# Substitutions in a minibinder against a VapC family toxin

The target is a type II toxin-antitoxin system VapC family toxin from Haladaptatus.

Target sequence: MSEQPQPLFIDTGAFFAWVNTRAGRHETAQSVFDALRCEAIPYQPLFTSRYVLSELVTLTSRKVNHKITADALQTIRRSESFNILPVGEGVFAAACDEFERYDDQQISFIDHTSTVLAHEYDIEHIFTFDRGFTTLGLTCGPADIHFSE

Starting binder sequence: DILDRIVKKAFNKGLKSKNPRLKKYFNMVYPYFVVLRRYKRRGMSDKEIEKEFADSKEEIKFILRQVADEIPEIRLFLN

This is the structural model for those sequences.
Amino acid sequence: MSEQPQPLFIDTGAFFAWVNTRAGRHETAQSVFDALRCEAIPYQPLFTSRYVLSELVTLTSRKVNHKITADALQTIRRSESFNILPVGEGVFAAACDEFERYDDQQISFIDHTSTVLAHEYDIEHIFTFDRGFTTLGLTCGPADIHFSE
Amino acid sequence: DILDRIVKKAFNKGLKSKNPRLKKYFNMVYPYFVVLRRYKRRGMSDKEIEKEFADSKEEIKFILRQVADEIPEIRLFLN
């Protein structure tokens, strides 16, 4: 019995593993993104945020190179599958409050923006390799999908 | 209510549409109305909600116009 599809938020780490062929999780990320594109797993629509994109560009520029970064940015921005959510003043303010309330050095400000945004948009699942999102109330479903090698 | 109906229609049309441009528009309409519904239930005023979407206002209006024929209830929010 097929599940009703549900929205999915995609985190920086998932995108990074996808575009960086040397990432330890590259093959897993590639398999998940292929499954998302083919609608083989029940996640639709696909969302991310401008803050995630900004973080991805910064990270990929430093860890890989400009060419890969520009190609990744163009692919994500022009995709009909990825919906890039704005981070409005209310989401930003709530993320500031959460960041100040949590003394956990493992939870970045951008992770808080992603979590606040996901909750505001009723998105319960996130594709990430960072289990810290579970502490923030999101389910890391796609990262747990086992694919044949 | 009317927002619940719009949210459900936008989600389902986003799943089922075979027109890539319309599918993209439905997938953008869906989250906008989810958040709008949440803000109204939270008791936010129309002015406060307008400020939250100020940077996206024209883009949102454009998208709503593209799908209003498919989801007529949306016209109540095009003013």

All structures and outcomes described here are computed predictions, and none has been checked by experiment.

## Variant 1: Arg38Tyr

Replacing Arg38, in the binder's second helix, with tyrosine is predicted to be very harmful. In the starting design, the arginine donates hydrogen bonds to the backbone of target His119 and Glu120, lies against Glu120, and forms a salt bridge with target Asp122. With tyrosine, the binder can no longer be placed reliably on the target. A neutral, rigid ring is probably a poor substitute for a flexible, positively charged side chain among carbonyl and carboxylate oxygens. The starting design remains the running best.

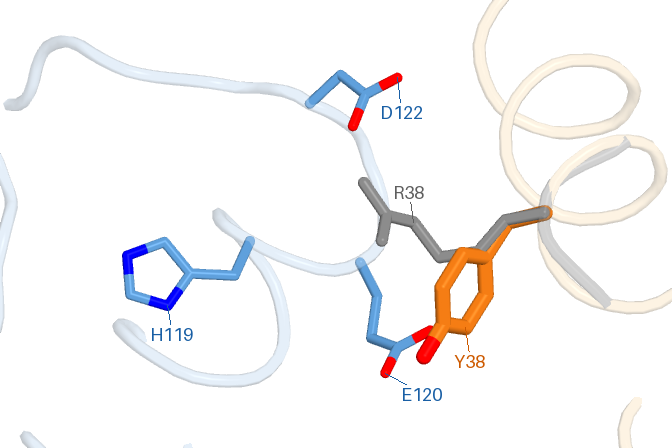
Arg38Tyr, overlaid on the earlier design's pose near target His119, Glu120 and Asp122, with the old side chain in gray, the new one in orange and target residues in blue. The close-ups each come from a single predicted structure, whose polar contacts are dashed; the description keeps to bonds found in a majority of the models.

## Variant 2: Phe11Trp, Lys23Met and Arg38Glu

This variant ranks far worse than the running best. Before the change, binder Phe11 in the first helix rests against target Pro7 and Pro45, while binder Lys23 in the second only grazes target Glu39 and Gln44. Afterward, no binding arrangement is dependable. Arg38Glu is a plausible culprit because it brings a negative charge toward target Asp122, but the bulkier tryptophan and the uncharged methionine may also contribute.

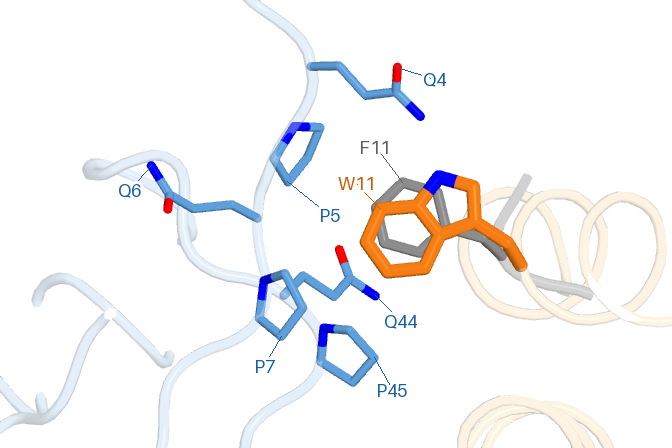
Phe11Trp beside target Pro5, Pro7, Gln44 and Pro45.

## Variant 3: Tyr30Ile, Tyr32Phe and Arg42Glu

Together, these second-helix substitutions are predicted to diminish binding greatly. In the running best, binder Tyr30 leans on target Pro7, binder Tyr32 has only marginal contact with target Tyr121, and binder Arg42 pairs with target Glu120. The variant's position on the target is uncertain. Losing a ring beside proline could be costly, as could turning a salt bridge into a meeting of like charges, but the effects cannot be separated.

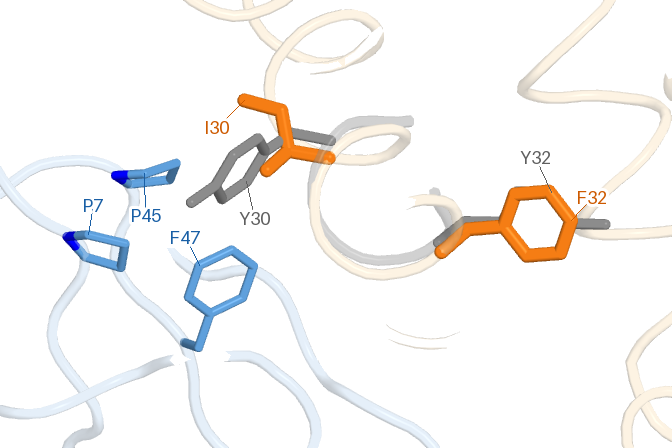
Tyr30Ile and Tyr32Phe, overlaid on the earlier design's pose, with target Pro7, Pro45 and Phe47.

## Variant 4: Lys24Phe, Arg38Lys and Glu52Pro

The combination underperforms badly in silico and yields no trustworthy complex. Binder Lys24, in the second helix, originally hydrogen-bonds to the backbone of target Ser79 and Phe82 and lies along Glu80. A phenylalanine side chain cannot make such bonds. Binder Glu52, in the third helix, touches target Gly88 and bonds to the backbone of Gly90; proline lacks its carboxylate and may also distort the helix. Arg38Lys keeps the positive charge near target Asp122, and its own effect cannot be read from this variant.

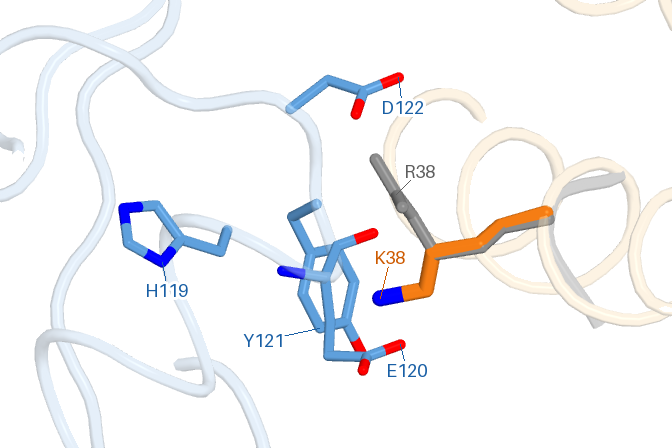
Arg38Lys, overlaid on the earlier design's pose, with target His119, Glu120, Tyr121 and Asp122.

## Variant 5: Asn27Phe

With phenylalanine at position 27 of the second helix, the binder is predicted to bind much more tightly. The original asparagine touches target Pro45, whereas the phenylalanine lies against both Pro45 and Gln44. Aromatic rings fit well against proline, and this one probably covers more of the target loop while sparing the cost of stripping water from a polar amide.

Asn27Phe is carried forward in the new running best. In this design, binder Lys23 also forms a salt bridge with target Glu39 and a hydrogen bond to Gln44.

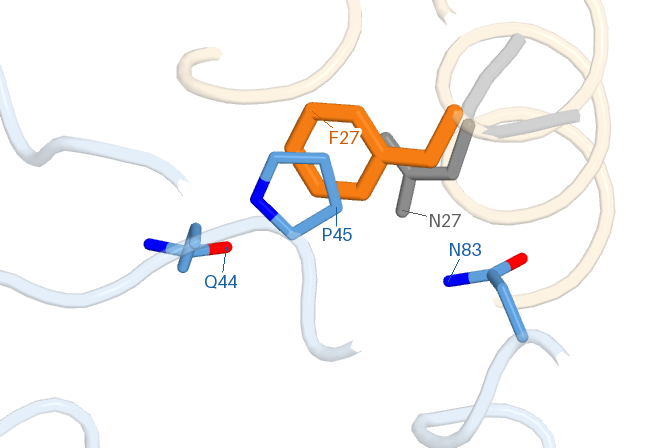
Asn27Phe beside target Gln44, Pro45 and Asn83.

## Variant 6: Leu15Val, Lys23Glu and Lys24Trp

These substitutions are predicted to be severely harmful, leaving no well-defined complex. In the running best, binder Leu15 in the first helix reaches target Pro5 and Gln44, which the shorter valine may struggle to do. Lys23Glu reverses the charge facing target Glu39. Lys24Trp puts a bulky ring where the lysine runs alongside target Glu80 and bonds to the backbone of Phe82. Any of these could account for the loss.

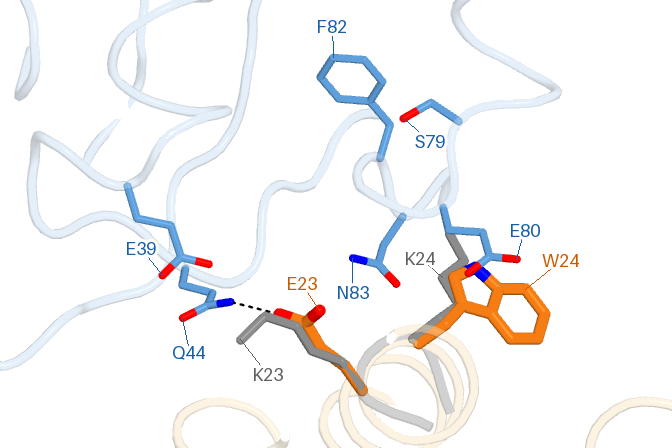
Lys24Trp and Lys23Glu with target Glu39, Gln44, Ser79, Glu80, Phe82 and Asn83.

## Variant 7: Leu15Thr, Pro31Ile and Val34Lys

The variant ranks far below the running best, and its placement is unreliable. Threonine is shorter and more polar than the binder leucine that meets target Pro5 and Gln44. In the second helix, binder Pro31 nestles against target Phe47 and Tyr121, and binder Val34 against target Tyr121 and Asp122. The branched isoleucine might crowd those aromatic rings, and the lysine might partly bury its charge, although no substitution is isolated here.

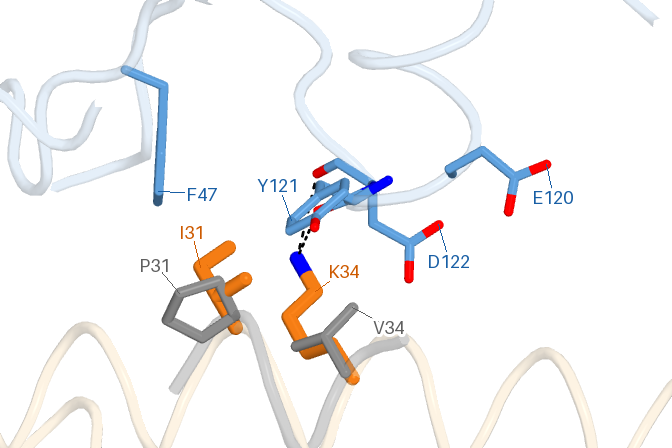
Pro31Ile and Val34Lys with target Phe47, Glu120, Tyr121 and Asp122.

## Variant 8: Phe11Gly, Asn12Ser and Arg21His

Predicted binding is sharply diminished by this set, and no convincing arrangement emerges. Beforehand, binder Asn12 in the first helix has no persistent target contact, and binder Arg21 in the second merely brushes target Glu80. Suspicion therefore falls mainly on Phe11Gly, which removes the ring touching target Pro7 and Pro45. Glycine's flexibility also tends to destabilize helices.

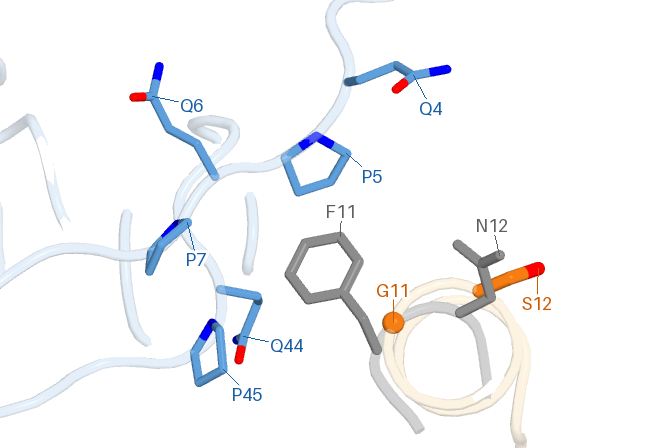
Phe11Gly and Asn12Ser near target Pro5, Pro7, Gln44 and Pro45.

## Variant 9: Arg42Tyr

On its own, Arg42Tyr makes the design perform far worse in silico. Binder Arg42 forms a salt bridge with target Glu120, which neutral tyrosine cannot reproduce, and the variant has no dependable position on the target. Arg42Glu also belonged to a poorly ranked variant, so both results are consistent with a need for positive charge here.

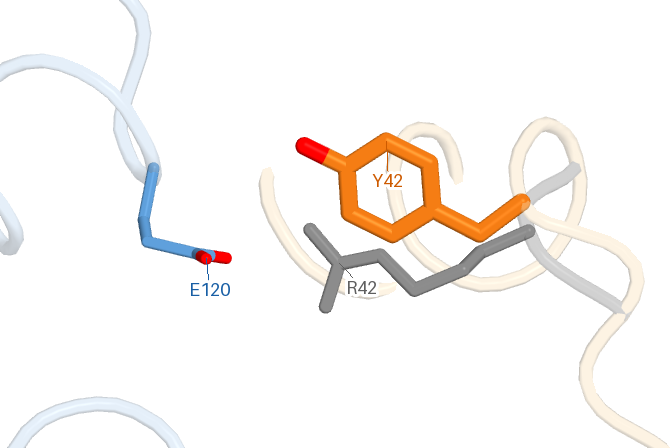
Arg42Tyr beside target Glu120.

## Variant 10: Lys24Arg, Val35Ala and Glu52Arg

This variant is predicted to bind much more weakly than the running best. Binder Arg24 bonds to the backbone of target Ser79, giving up the lysine's contacts with target Glu80 and Phe82. At position 35 in the second helix, alanine still touches target Tyr121, though it offers less nonpolar surface than valine. Binder Glu52 only skims the target from Gly88 to Gly90, whereas Arg52 forms a salt bridge with target Glu120. Binder Tyr39 gains a hydrogen bond to Glu120 as well.

The contacts do not readily explain so large a drop. They do show that new polar interactions are no guarantee of a better design.

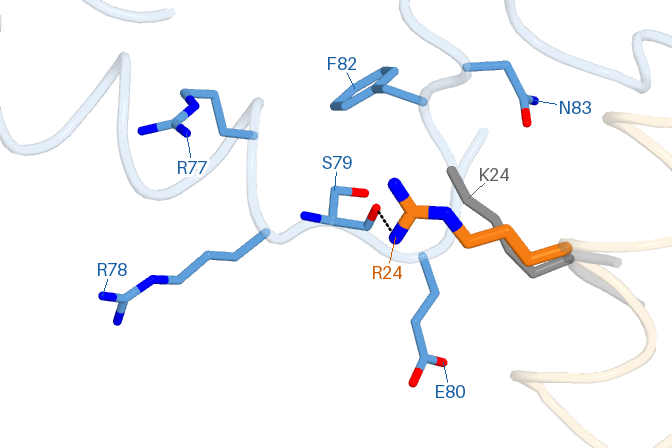
Lys24Arg with target Ser79, Glu80, Phe82 and their neighbors.

## Variant 11: Arg38Lys

Made alone, Arg38Lys is predicted to be harmless, ranking about level with the running best. The binder's lysine keeps the hydrogen bonds to the backbone of target His119 and Glu120 and the salt bridge with Asp122, although it lies less closely against Glu120. The site appears to accept either long, positive side chain. This also suggests that the loss in variant 4 came from Lys24Phe, Glu52Pro or both. The running best is unchanged.

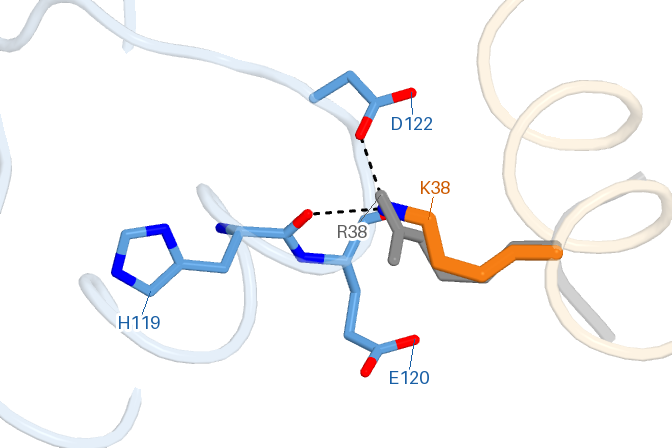
Arg38Lys with target His119, Glu120 and Asp122.

## Variant 12: Lys23Glu

Reversing the charge at binder position 23 ranks far worse. The lysine's salt bridge with target Glu39 and hydrogen bond to Gln44 give way to a glancing contact with Gln44. Binder Phe27 loses its contact with Gln44 too. Repulsion from Glu39 and the loss of a hydrogen-bond donor probably unsettle this part of the interface. This substitution alone could have been enough to spoil variant 6.

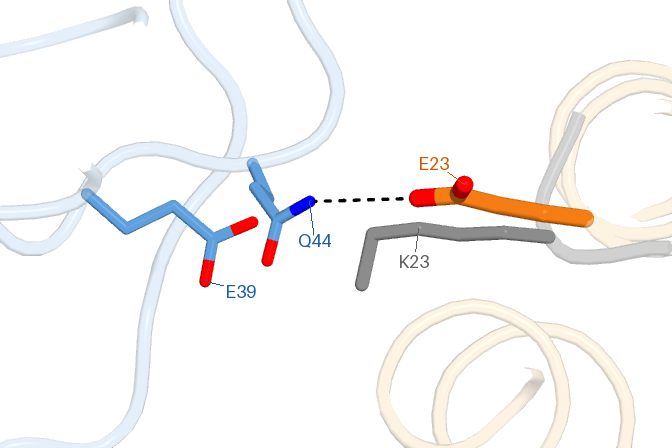
Lys23Glu beside target Glu39 and Gln44.

## Variant 13: Arg38Leu

Leucine at binder position 38 is predicted to be highly harmful, and the complex becomes uncertain. It can replace neither the arginine's hydrogen bonds to the backbone of target His119 and Glu120 nor its salt bridge with Asp122. Since lysine is tolerated and tyrosine is not, the likely requirement is a positively charged hydrogen-bond donor with sufficient reach.

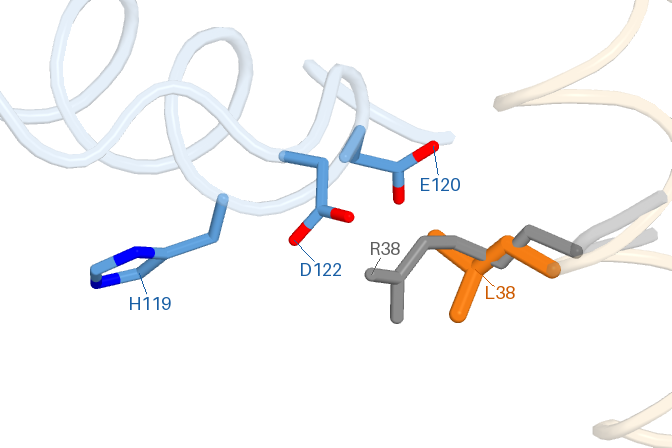
Arg38Leu with target His119, Glu120 and Asp122.

## Variant 14: Pro31Ala, Val35Leu and Arg38Lys

This combination outperforms the running best in silico. Binder Ala31 keeps the proline's contacts with target Phe47 and Tyr121. Binder Leu35 touches both Glu120 and Tyr121 of the target, where valine reached only Tyr121. Binder Lys38 retains the salt bridge with Asp122, the bond to the His119 backbone and the contact with Glu120, but loses the bond to the Glu120 backbone. Elsewhere, binder Pro20 comes to rest on target Glu80, and binder Phe11 loses touch with target Pro7.

Because Arg38Lys alone made little difference, the gain probably involves the other substitutions. Alanine may favor a more regular helix than proline, and leucine may fill the interface better than valine, but neither is tested separately. All three are carried forward in the new running best.

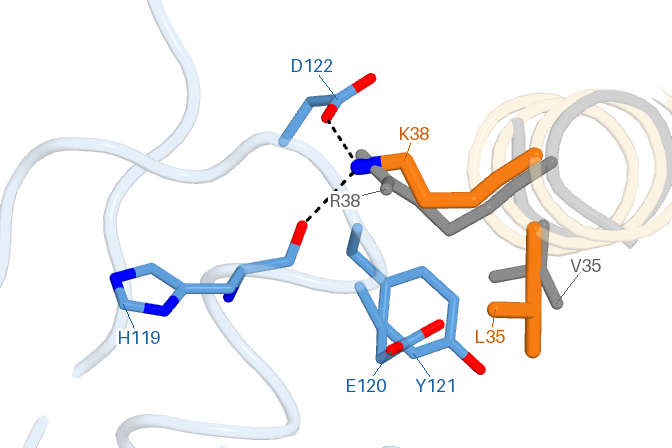
Arg38Lys and Val35Leu with target His119, Glu120, Tyr121 and Asp122.

## Variant 15: Phe11Val

Shrinking binder Phe11 to valine is predicted to diminish binding. The phenylalanine rests on target Pro45, while valine makes no lasting contact with the target. Binder Tyr30 also loses its contact with target Pro7. The ring may therefore both reach the target and help position neighboring parts of the binder. The running best keeps Phe11.

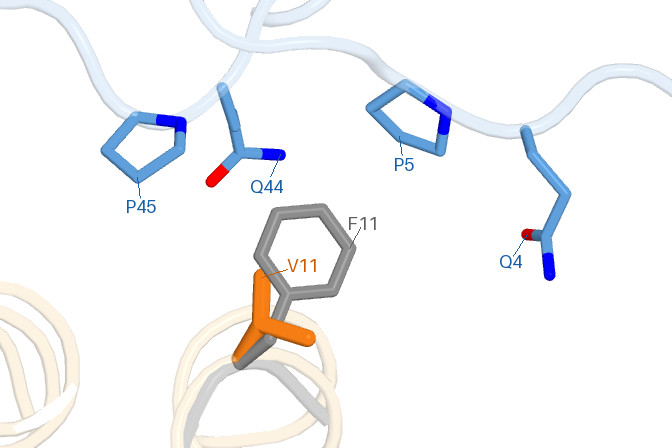
Phe11Val near target Gln4, Pro5, Gln44 and Pro45.

## Variant 16: Phe11Leu, Lys23Trp and Arg37Glu

Against the running best, this variant ranks much worse. Binder Leu11 preserves the contact with target Pro45. Binder Trp23 bonds to the backbone of target Glu80, replacing the lysine's bond to Gln44. In the second helix, binder Arg37 has only slight contact with target Asp122, and Glu37 has no steady contact at all. Binder Tyr30 also parts from target Pro7, and binder Val34 from target Asp122. A smaller residue at 11, the lost lysine and a negative charge near Asp122 may each play a part.

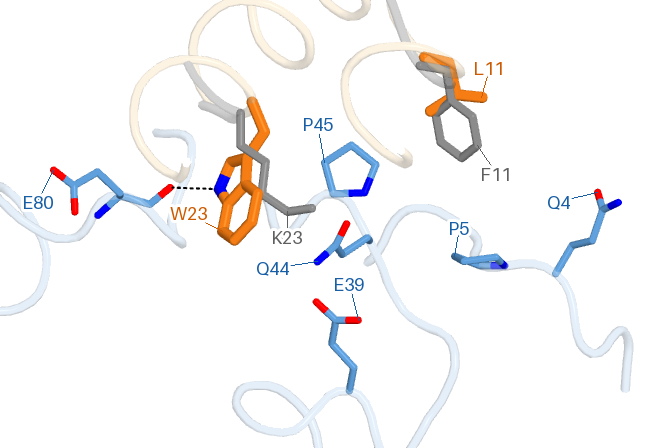
Phe11Leu and Lys23Trp with target Pro5, Glu39, Gln44, Pro45 and Glu80.

## Variant 17: Phe27Leu

With leucine in place of binder Phe27, the design is predicted to bind far more weakly. The phenylalanine's contacts with target Gln44 and Pro45 give way to a complex that cannot be modelled with confidence. Both polar asparagine and nonpolar leucine fare much worse than phenylalanine here, suggesting that the ring's size and flat shape matter beyond simple hydrophobicity.

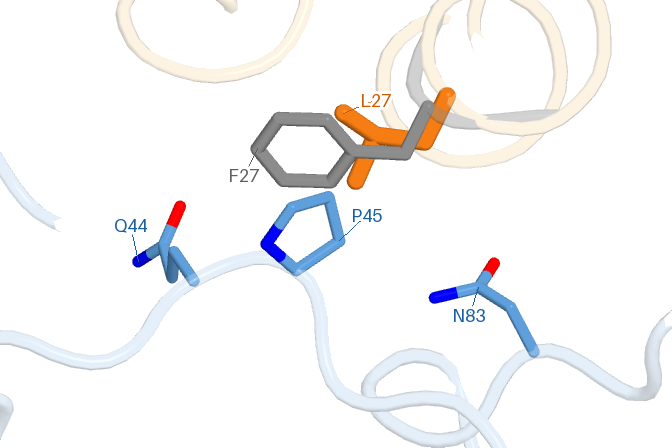
Phe27Leu beside target Gln44, Pro45 and Asn83.

## The final design

The best design overall is variant 14, which carries Asn27Phe, Pro31Ala, Val35Leu and Arg38Lys. It ranks far better than the starting design, and its interface is predicted with confidence.

Final binder sequence: DILDRIVKKAFNKGLKSKNPRLKKYFFMVYAYFVLLRKYKRRGMSDKEIEKEFADSKEEIKFILRQVADEIPEIRLFLN

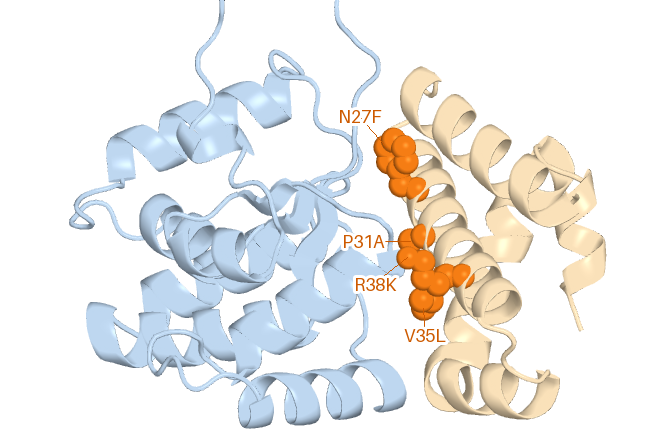
The whole final complex, with the target in pale blue, the binder in pale orange and the side chains that differ from the start as orange spheres.

## What this target wants from a binder

The predictions favor a binder whose second helix presents a largely nonpolar center flanked by positive charges. Around target Gln44 and Pro45, they favor phenylalanine at binder positions 27 and 11, supported by Leu15 and Tyr30, which also reach target Pro5 and Pro7 respectively. Binder Ala31, Val34 and Leu35 cover the patch around target Phe47 and Tyr121, though their individual contributions are unresolved.

At one end of this surface, the models favor lysine or arginine at binder position 38 and arginine at 42, facing target Asp122, Glu120 and nearby backbone oxygens. At the other, they favor binder Lys23, which bonds to target Gln44. Binder Lys24 bonds to the backbone of target Ser79 and Phe82 and seems worth keeping, although it is only ever changed alongside other residues.

The predictions argue most clearly against leucine or asparagine at binder position 27, valine at 11, glutamate at 23, and neutral replacements at 38 or 42. Acidic residues facing target Glu120 and Asp122 also appear best avoided.